# A minibinder at the strand edge of a universal stress protein

The starting design was an 86-residue minibinder that lay along a strand of its target, a nucleotide-binding universal stress protein of the UspA family from Micrococcales.

Target sequence: MSVLVVASATTEGRAALLEGVAEARRRATTLQWCNVGSTPVDGAAELLAGVEASQVTRDPHQDPIDAVLDVVAAGDVEVLVVGARRRSPLGKLVLGSMAQRLILDSPVPVLTVKPAAGAGGGRGSGS

Starting binder sequence: NAERRYNEVALMPHKNEDGEIEYALILMLPPDENDDVIFFGFVGPITKDKKIVKKLKKLFKEMTKIAKEKGLTRKEAKEIVKKALQ

Predicted structure:
């Protein structure tokens, strides 16, 4: 069983990698990650330190979301992690088109992650 | 919680390959105010059939009450939808 991360060289994609590492640790499982962008993810090795991780290589002629869903369909993924870019107009529902498509098509739960919330400021007194 | 119990329901629109709007019921577990992490669980079905969408809108309201009150698992939600759609 594994955590699969939809990664990219964006703030959102890097946030997904970090949360994917945390999720794999919580589940005591391995991590797979797929770079859905065209640019390498800077510092991926450092972000992935401390977990057993492997990178999914995708066909650049295949739609990256289809490539991710093929990995999920192969049957060893228990959760899919993806970065979110927007707040919902209703506070909870609006996602980027990539995340929305994954949520609708994924046979496993999808964990969405907003960037920049991991710093101490984002964990206010309410916890 | 041994099973993931979701506390929110959404009726999510999606544009299909033909440019038509389809809908599906989705479960959500939003973070507390300290986390920007949300779990989503697909329930379905995905449909453009207006008669089924009307039923899903009714189920969305009913299931939102259940999710708020005691939570819903994906299995429970799928069973509710299955019974309602026959």
């Amino acid at each position: 069983m594994s955590v699969l991360v939809v990664a990219s060289a964006t703030t959102e994609g890097r946030a997904a990698l970090l949360e994917g590492v945390a999720e794999a640790r919580r589940r005591a499982t391995t991590l797979q990650w797929c770079n859905v962008g065209s640019t390498p993810v800077d510092g991926a090795a450092e972000l992935l330190a401390g977990v057993e991780a492997s990178q999914v290589t995708r066909d650049p002629h295949q739609d990256p979301i289809d490539a991710v869903l093929d990995v999920v369909a192969a049957g060893d993924v228990e959760v899919l992690v993806v970065g979110a870019r927007r707040r919902s107009p209703l506070g909870k529902l609006v996602l980027g088109s990539m995340a929305q498509r994954l949520i609708l098509d994924s046979p496993v739960p999808v964990l969405t992650v907003k960037p920049a919330a991991g710093a101490g400021g984002g964990r206010g007194s309410g916890s | 919680n041994a099973e993931r119990r979701y506390n929110e329901v959404a009726l999510m629109p999606h544009k299909n390959e033909d440019g038509e709007i389809e809908y599906a019921l989705i479960l959500m577990l939003p973070p507390d105010e300290n986390d920007d992490v949300i779990f989503f669980g697909f329930v379905g079905p995905i449909t453009k059939d207006k008669k089924i969408v009307k039923k899903l809108k009714k189920l969305f309201k009913e299931m939102t009450k259940i999710a708020k009150e005691k939570g819903l698992t994906r299995k429970e939600a799928k069973e509710i939808v299955k019974k309602a759609l026959q």

All structures and binding outcomes described here were computed, and none was measured.

The binder's third strand and the preceding loop formed the seam, with D36, I38 and F40 making backbone hydrogen bonds to target K114, T112 and V110, respectively. Binder M12, H14, I26 and F42 covered the target helix bearing Q100, I103 and L104. Elsewhere, binder V37 and R4 approached a charged helical stretch, target E19 to R27.

Each step made one swap in the binder and was compared with the reference, the best design up to that point.

## 1. F39→L

Binder F39, in the third strand, rested against target L111. Relative to the starting design, leucine seemed to favor complex formation strongly in the predictions, and the variant became the reference.

L39 touched target P109 as well as L111. A smaller, branched side chain probably fitted this nonpolar patch better than a flat ring.

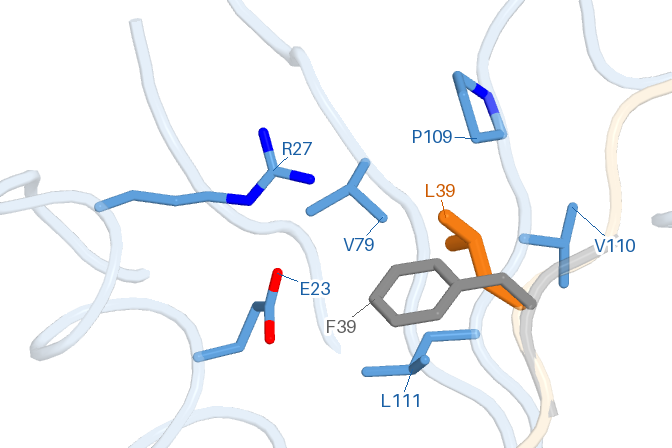
F39→L near target P109 and L111, with the old side chain gray, the new one orange and target residues blue. Dashes in these pictures mark polar contacts in a single prediction; the text follows the consensus of the predictions, so the two can differ.

## 2. G41→Q

Binder G41, further along the strand, had no steady contact with the target. Calculations indicated that glutamine disfavored complex formation, so glycine stayed.

Q41 only grazed target P107, V108 and P109, while binder R74 lost its hydrogen bond to the P107 backbone. The added side chain may have crowded the seam while offering little in return.

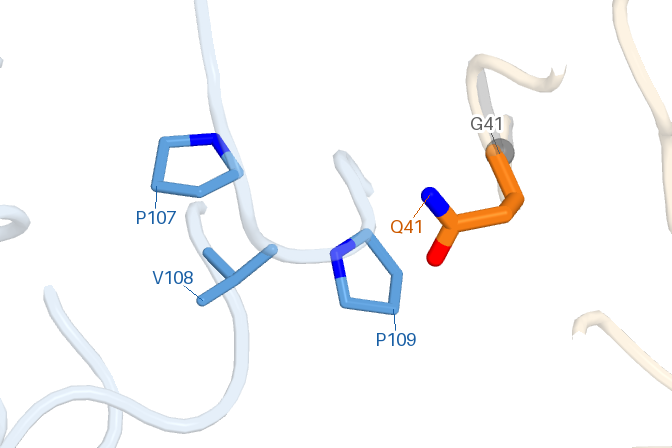
G41→Q beside target P107, V108 and P109.

## 3. L39→K

Lysine replaced binder L39, which lay against target P109 and L111. The modelled interface was plausibly much less stable, and the swap was dropped.

No reliable binding arrangement emerged. The likely difficulty was the cost of stripping water from a charged group at a nonpolar patch.

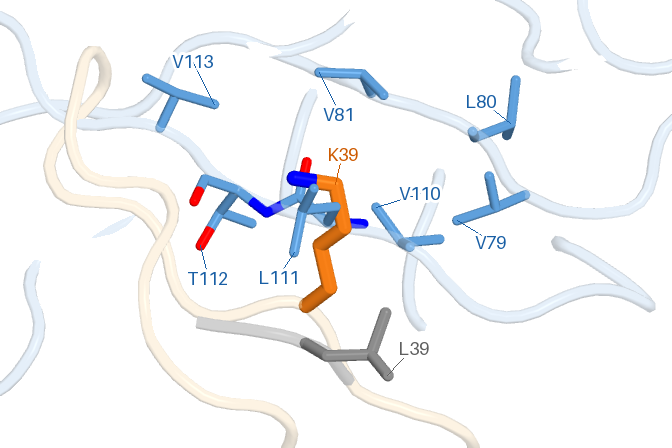
L39→K laid onto the reference pose, near target V79, V110 and L111.

## 4. D36→H

Binder loop residue D36 met target K114 through packing, a salt bridge and a backbone hydrogen bond. With histidine in its place, predicted affinity was preserved, and the reference stood.

H36 kept only the backbone bond, suggesting that the salt bridge contributed little. Ion pairs often gain little when water competes for both partners.

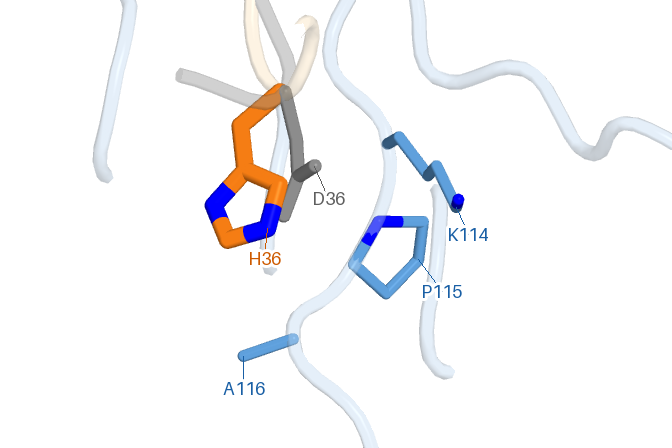
D36→H beside target K114, P115 and A116.

## 5. L39→W

This step exchanged binder L39, the partner of target P109 and L111, for tryptophan. Predicted recognition of the target was far poorer, and leucine was retained.

The variant could not be placed with confidence. Although hydrophobic, its fused rings were probably too bulky for a site where leucine had already surpassed phenylalanine.

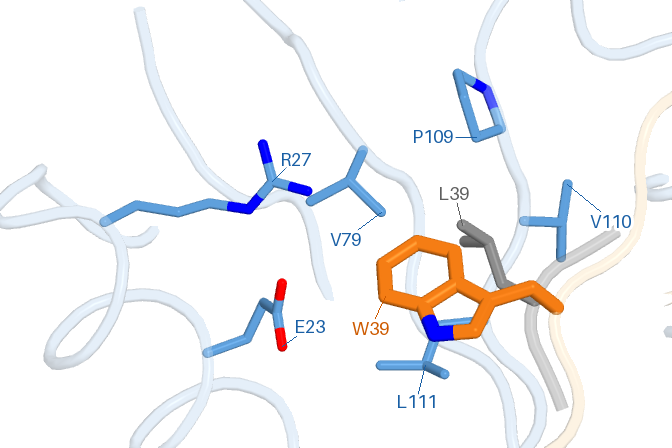
L39→W among target V79, P109 and L111.

## 6. L39→Y

Tyrosine next took the place of binder L39 against target P109 and L111. This binder was predicted to underperform the reference by a wide margin and was set aside.

Its position on the target was uncertain. Tyrosine restored a ring and added a hydroxyl needing a partner. Taken together, the variants suggested a preference for a compact aliphatic side chain.

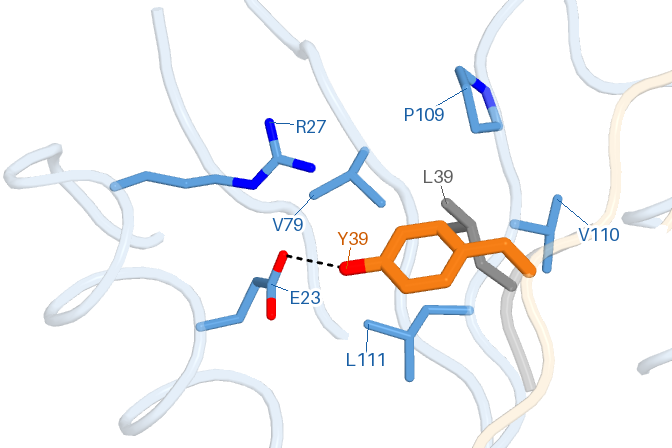
L39→Y among target V79, P109 and L111.

## 7. F40→K

Binder F40 paired with the backbone of target V110 and nestled among target L93, L95, I103 and T112. Relative to the reference, lysine seemed to disfavor complex formation severely in the calculations, so F40 stayed.

No dependable complex was obtained. A thin, charged chain presumably could not replace a ring that had spanned a largely nonpolar surface formed by loop, helix and strand.

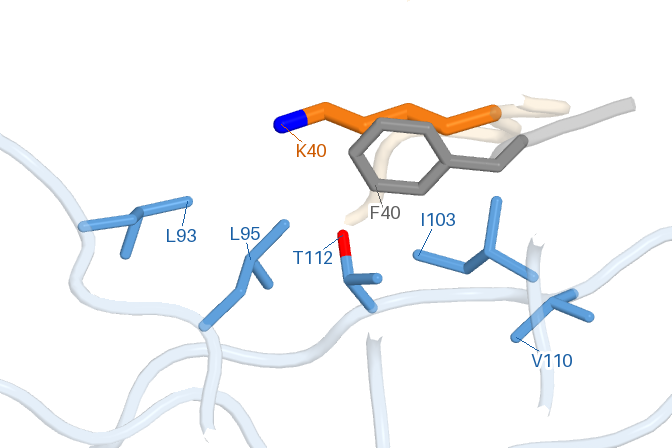
F40→K among target L93, L95, I103 and T112.

## 8. H14→F

Binder H14, in the first strand, leaned on target L104. Calculations indicated that phenylalanine strongly disfavored complex formation, and histidine was kept.

The variant had no convincing placement, leaving no contacts to explain the loss. Histidine's smaller size or polarity may have mattered, since the polar target Q100 was also nearby.

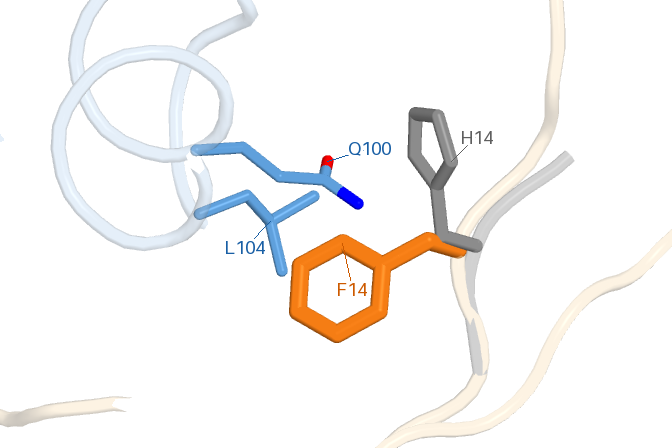
H14→F laid onto the reference pose, beside target Q100 and L104.

## 9. F42→R

Arginine replaced binder F42, a third-strand residue touching target L104. The modelled interface was plausibly much more stable, and this variant, carrying L39 and R42, became the reference.

R42 still lay against target L104 and also donated a hydrogen bond to its backbone. Elsewhere, binder R4 gained a salt bridge with target E23. Arginine probably suited the site because its hydrocarbon stem could pack while its polar tip reached a carbonyl.

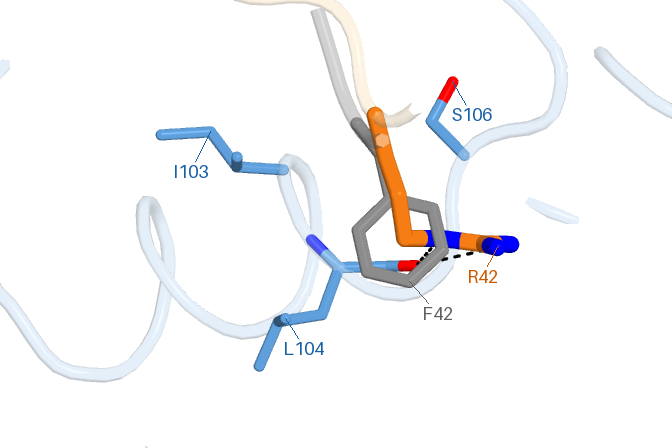
F42→R beside target I103, L104 and S106.

## 10. H14→L

In the new reference, binder H14 touched target L104 and also hydrogen-bonded to target Q100. With leucine there, predicted affinity fell sharply, and the swap was discarded.

The binding geometry was unresolved. Both nonpolar replacements, aromatic and aliphatic, had now fared badly, pointing to a likely role for histidine's polarity or particular shape.

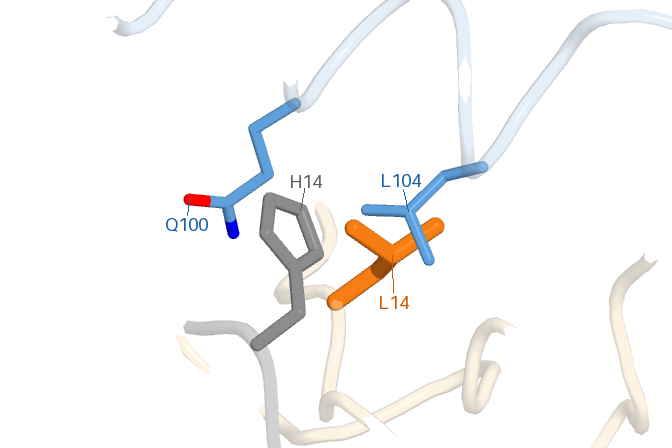
H14→L laid onto the reference pose, beside target Q100 and L104.

## 11. P31→R

Binder P31 sat in a loop without lasting target contact. In the arginine variant, predicted recognition was better, and R31 joined L39 and R42 in the reference.

R31 formed a salt bridge with target E23. It also approached the like-charged target R26, while binder R4 ceased to do so. The new ion pair probably extended the interface, although removing proline could also have relaxed the loop.

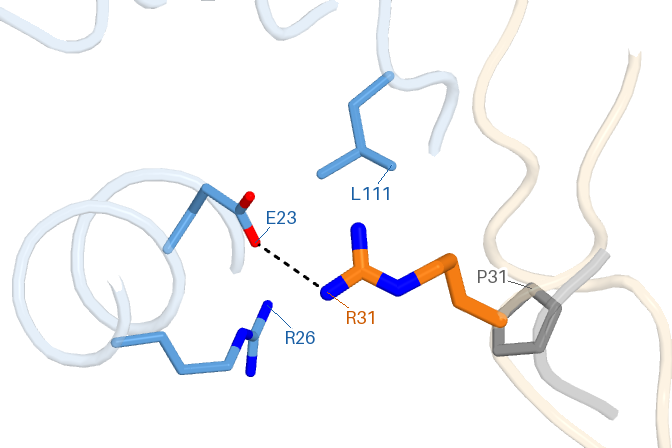
P31→R near target E23, R26 and L111.

## 12. R4→L

Binder loop residue R4 lay close to another positive charge, target R27. The binder bearing leucine was predicted to perform like the reference, which remained unchanged.

L4 merely brushed target R27, and binder D36 regained a salt bridge with target K114. Any repulsion between the arginines had apparently cost little.

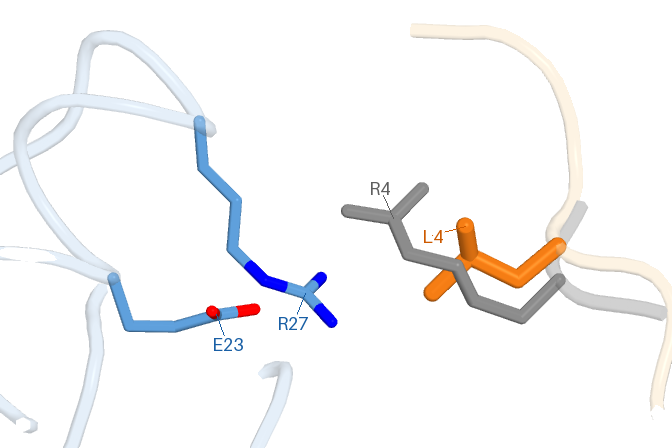
R4→L near target E23 and R27.

## 13. I38→V

Binder I38, in the third strand, held target T112 through backbone hydrogen bonds. Relative to the reference, valine seemed to leave modelled complex formation unaffected, and it was not adopted.

V38 made the same bonds. Valine shares isoleucine's branching next to the backbone, which favors strands and probably made it an adequate substitute.

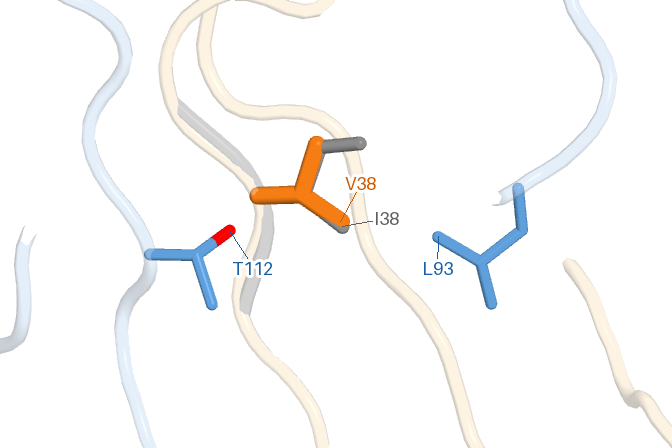
I38→V beside target L93 and T112.

## 14. I26→L

Binder I26, in the second strand, pressed against target I103. Calculations indicated that leucine was neutral toward complex formation, so the reference kept isoleucine.

L26 maintained that contact, as might be expected of an equally sized side chain. Binder D35 gained a salt bridge with target R87, while binder H14 lost its hydrogen bond to target Q100. These changes were presumably minor or offsetting.

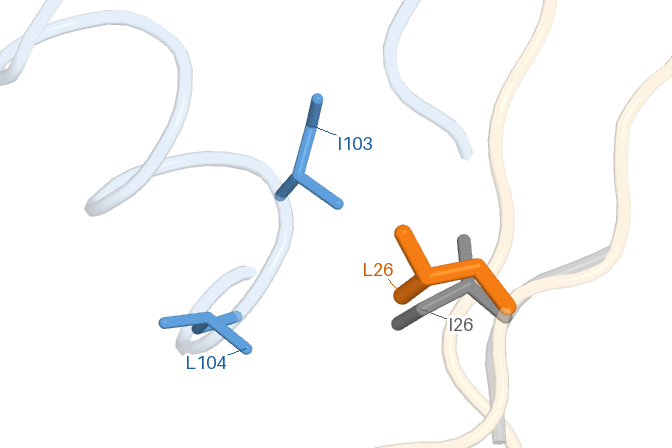
I26→L beside target I103 and L104.

## 15. I26→W

Tryptophan then replaced binder I26 against target I103. The computed interface was plausibly far less stable, and the swap was rejected.

W26 reached both target I103 and L104, but binder M12 lost contact with L104, and binder H14 lost its bond to target Q100. That bond had also vanished in the neutral leucine variant, so crowding by the large ring was the likelier cause.

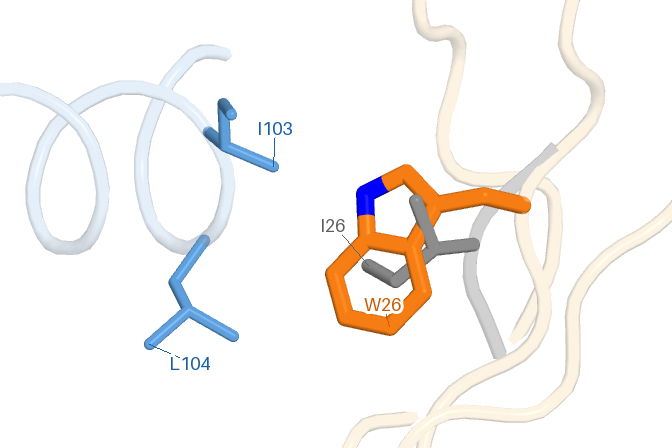
I26→W beside target I103 and L104.

## 16. I38→A

Binder I38, backbone-bonded to target T112, was shortened to alanine. Predicted affinity slipped, and isoleucine stayed.

A38 kept the same hydrogen bonds, so the contacts did not explain the decline. Since valine had been tolerated, a branched side chain may have helped hold the strand in shape.

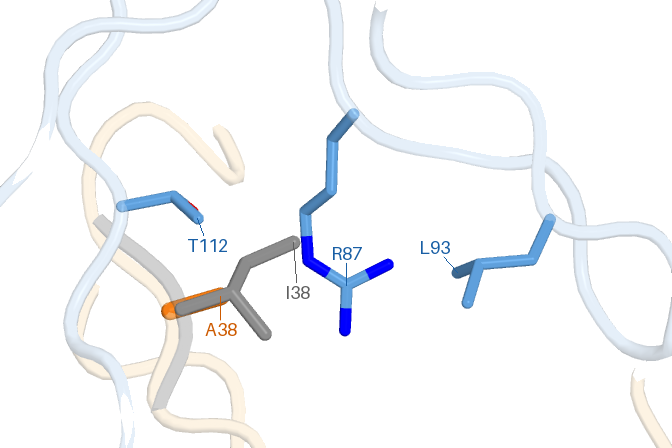
I38→A near target R87, L93 and T112.

## 17. R74→M

Binder R74, in the second helix, hydrogen-bonded to the backbone of target P107 and rested on target P109. In the methionine variant, predicted recognition was intact, and the reference was retained.

M74 made no persistent target contact, suggesting that arginine's interactions were dispensable. Loss of the P107 bond alone was therefore unlikely to explain the outcome of G41→Q.

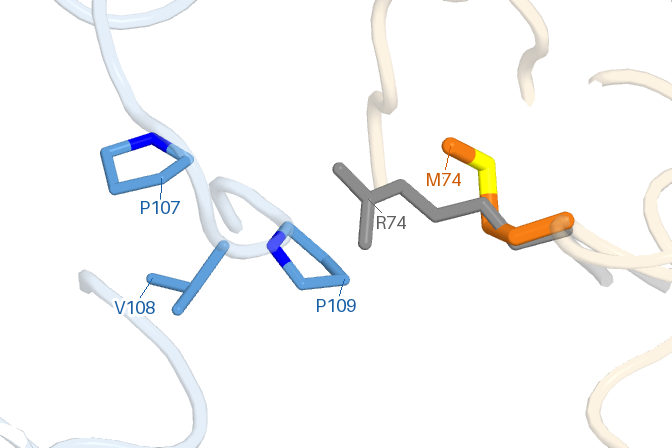
R74→M near target P107, V108 and P109.

## The final design and the target's preferences

The best design came from step 11. It carried F39→L, F42→R and P31→R, and was predicted to bind far better than the start, with a confidently modelled interface.

Final binder sequence: NAERRYNEVALMPHKNEDGEIEYALILMLPRDENDDVILFGRVGPITKDKKIVKKLKKLFKEMTKIAKEKGLTRKEAKEIVKKALQ

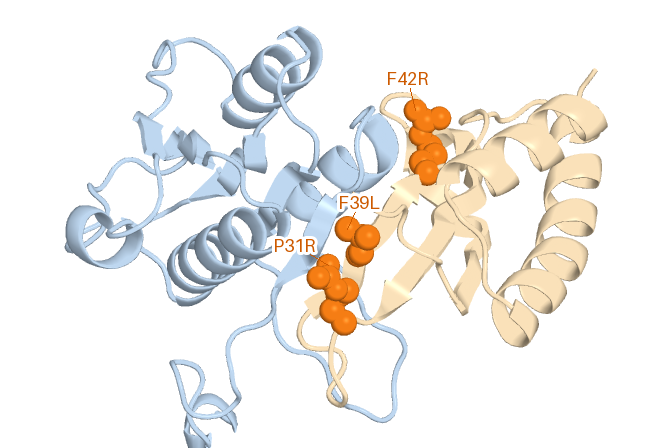
The final complex, with the target pale blue, the binder pale orange and side chains differing from the start as orange spheres.

The predictions favored a binder strand paired with target V110 to K114 and supported by closely fitted side chains. These were leucine at binder position 39 against target P109 and L111, phenylalanine at 40 against target L93 and I103, isoleucine or valine at 38, and glycine over glutamine at 41.

Against the target helix bearing Q100 to L104, they favored histidine at binder position 14, isoleucine or leucine at 26, and arginine at 42 to combine packing with hydrogen bonding. Arginine at 31 supplied a partner for target E23, whereas the binder's charges at 4, 36 and 74 were individually replaceable.

The changes to avoid, by these predictions, were lysine at binder position 39 or 40, aromatic rings at 39, tryptophan at 26, alanine at 38 and nonpolar replacements for H14.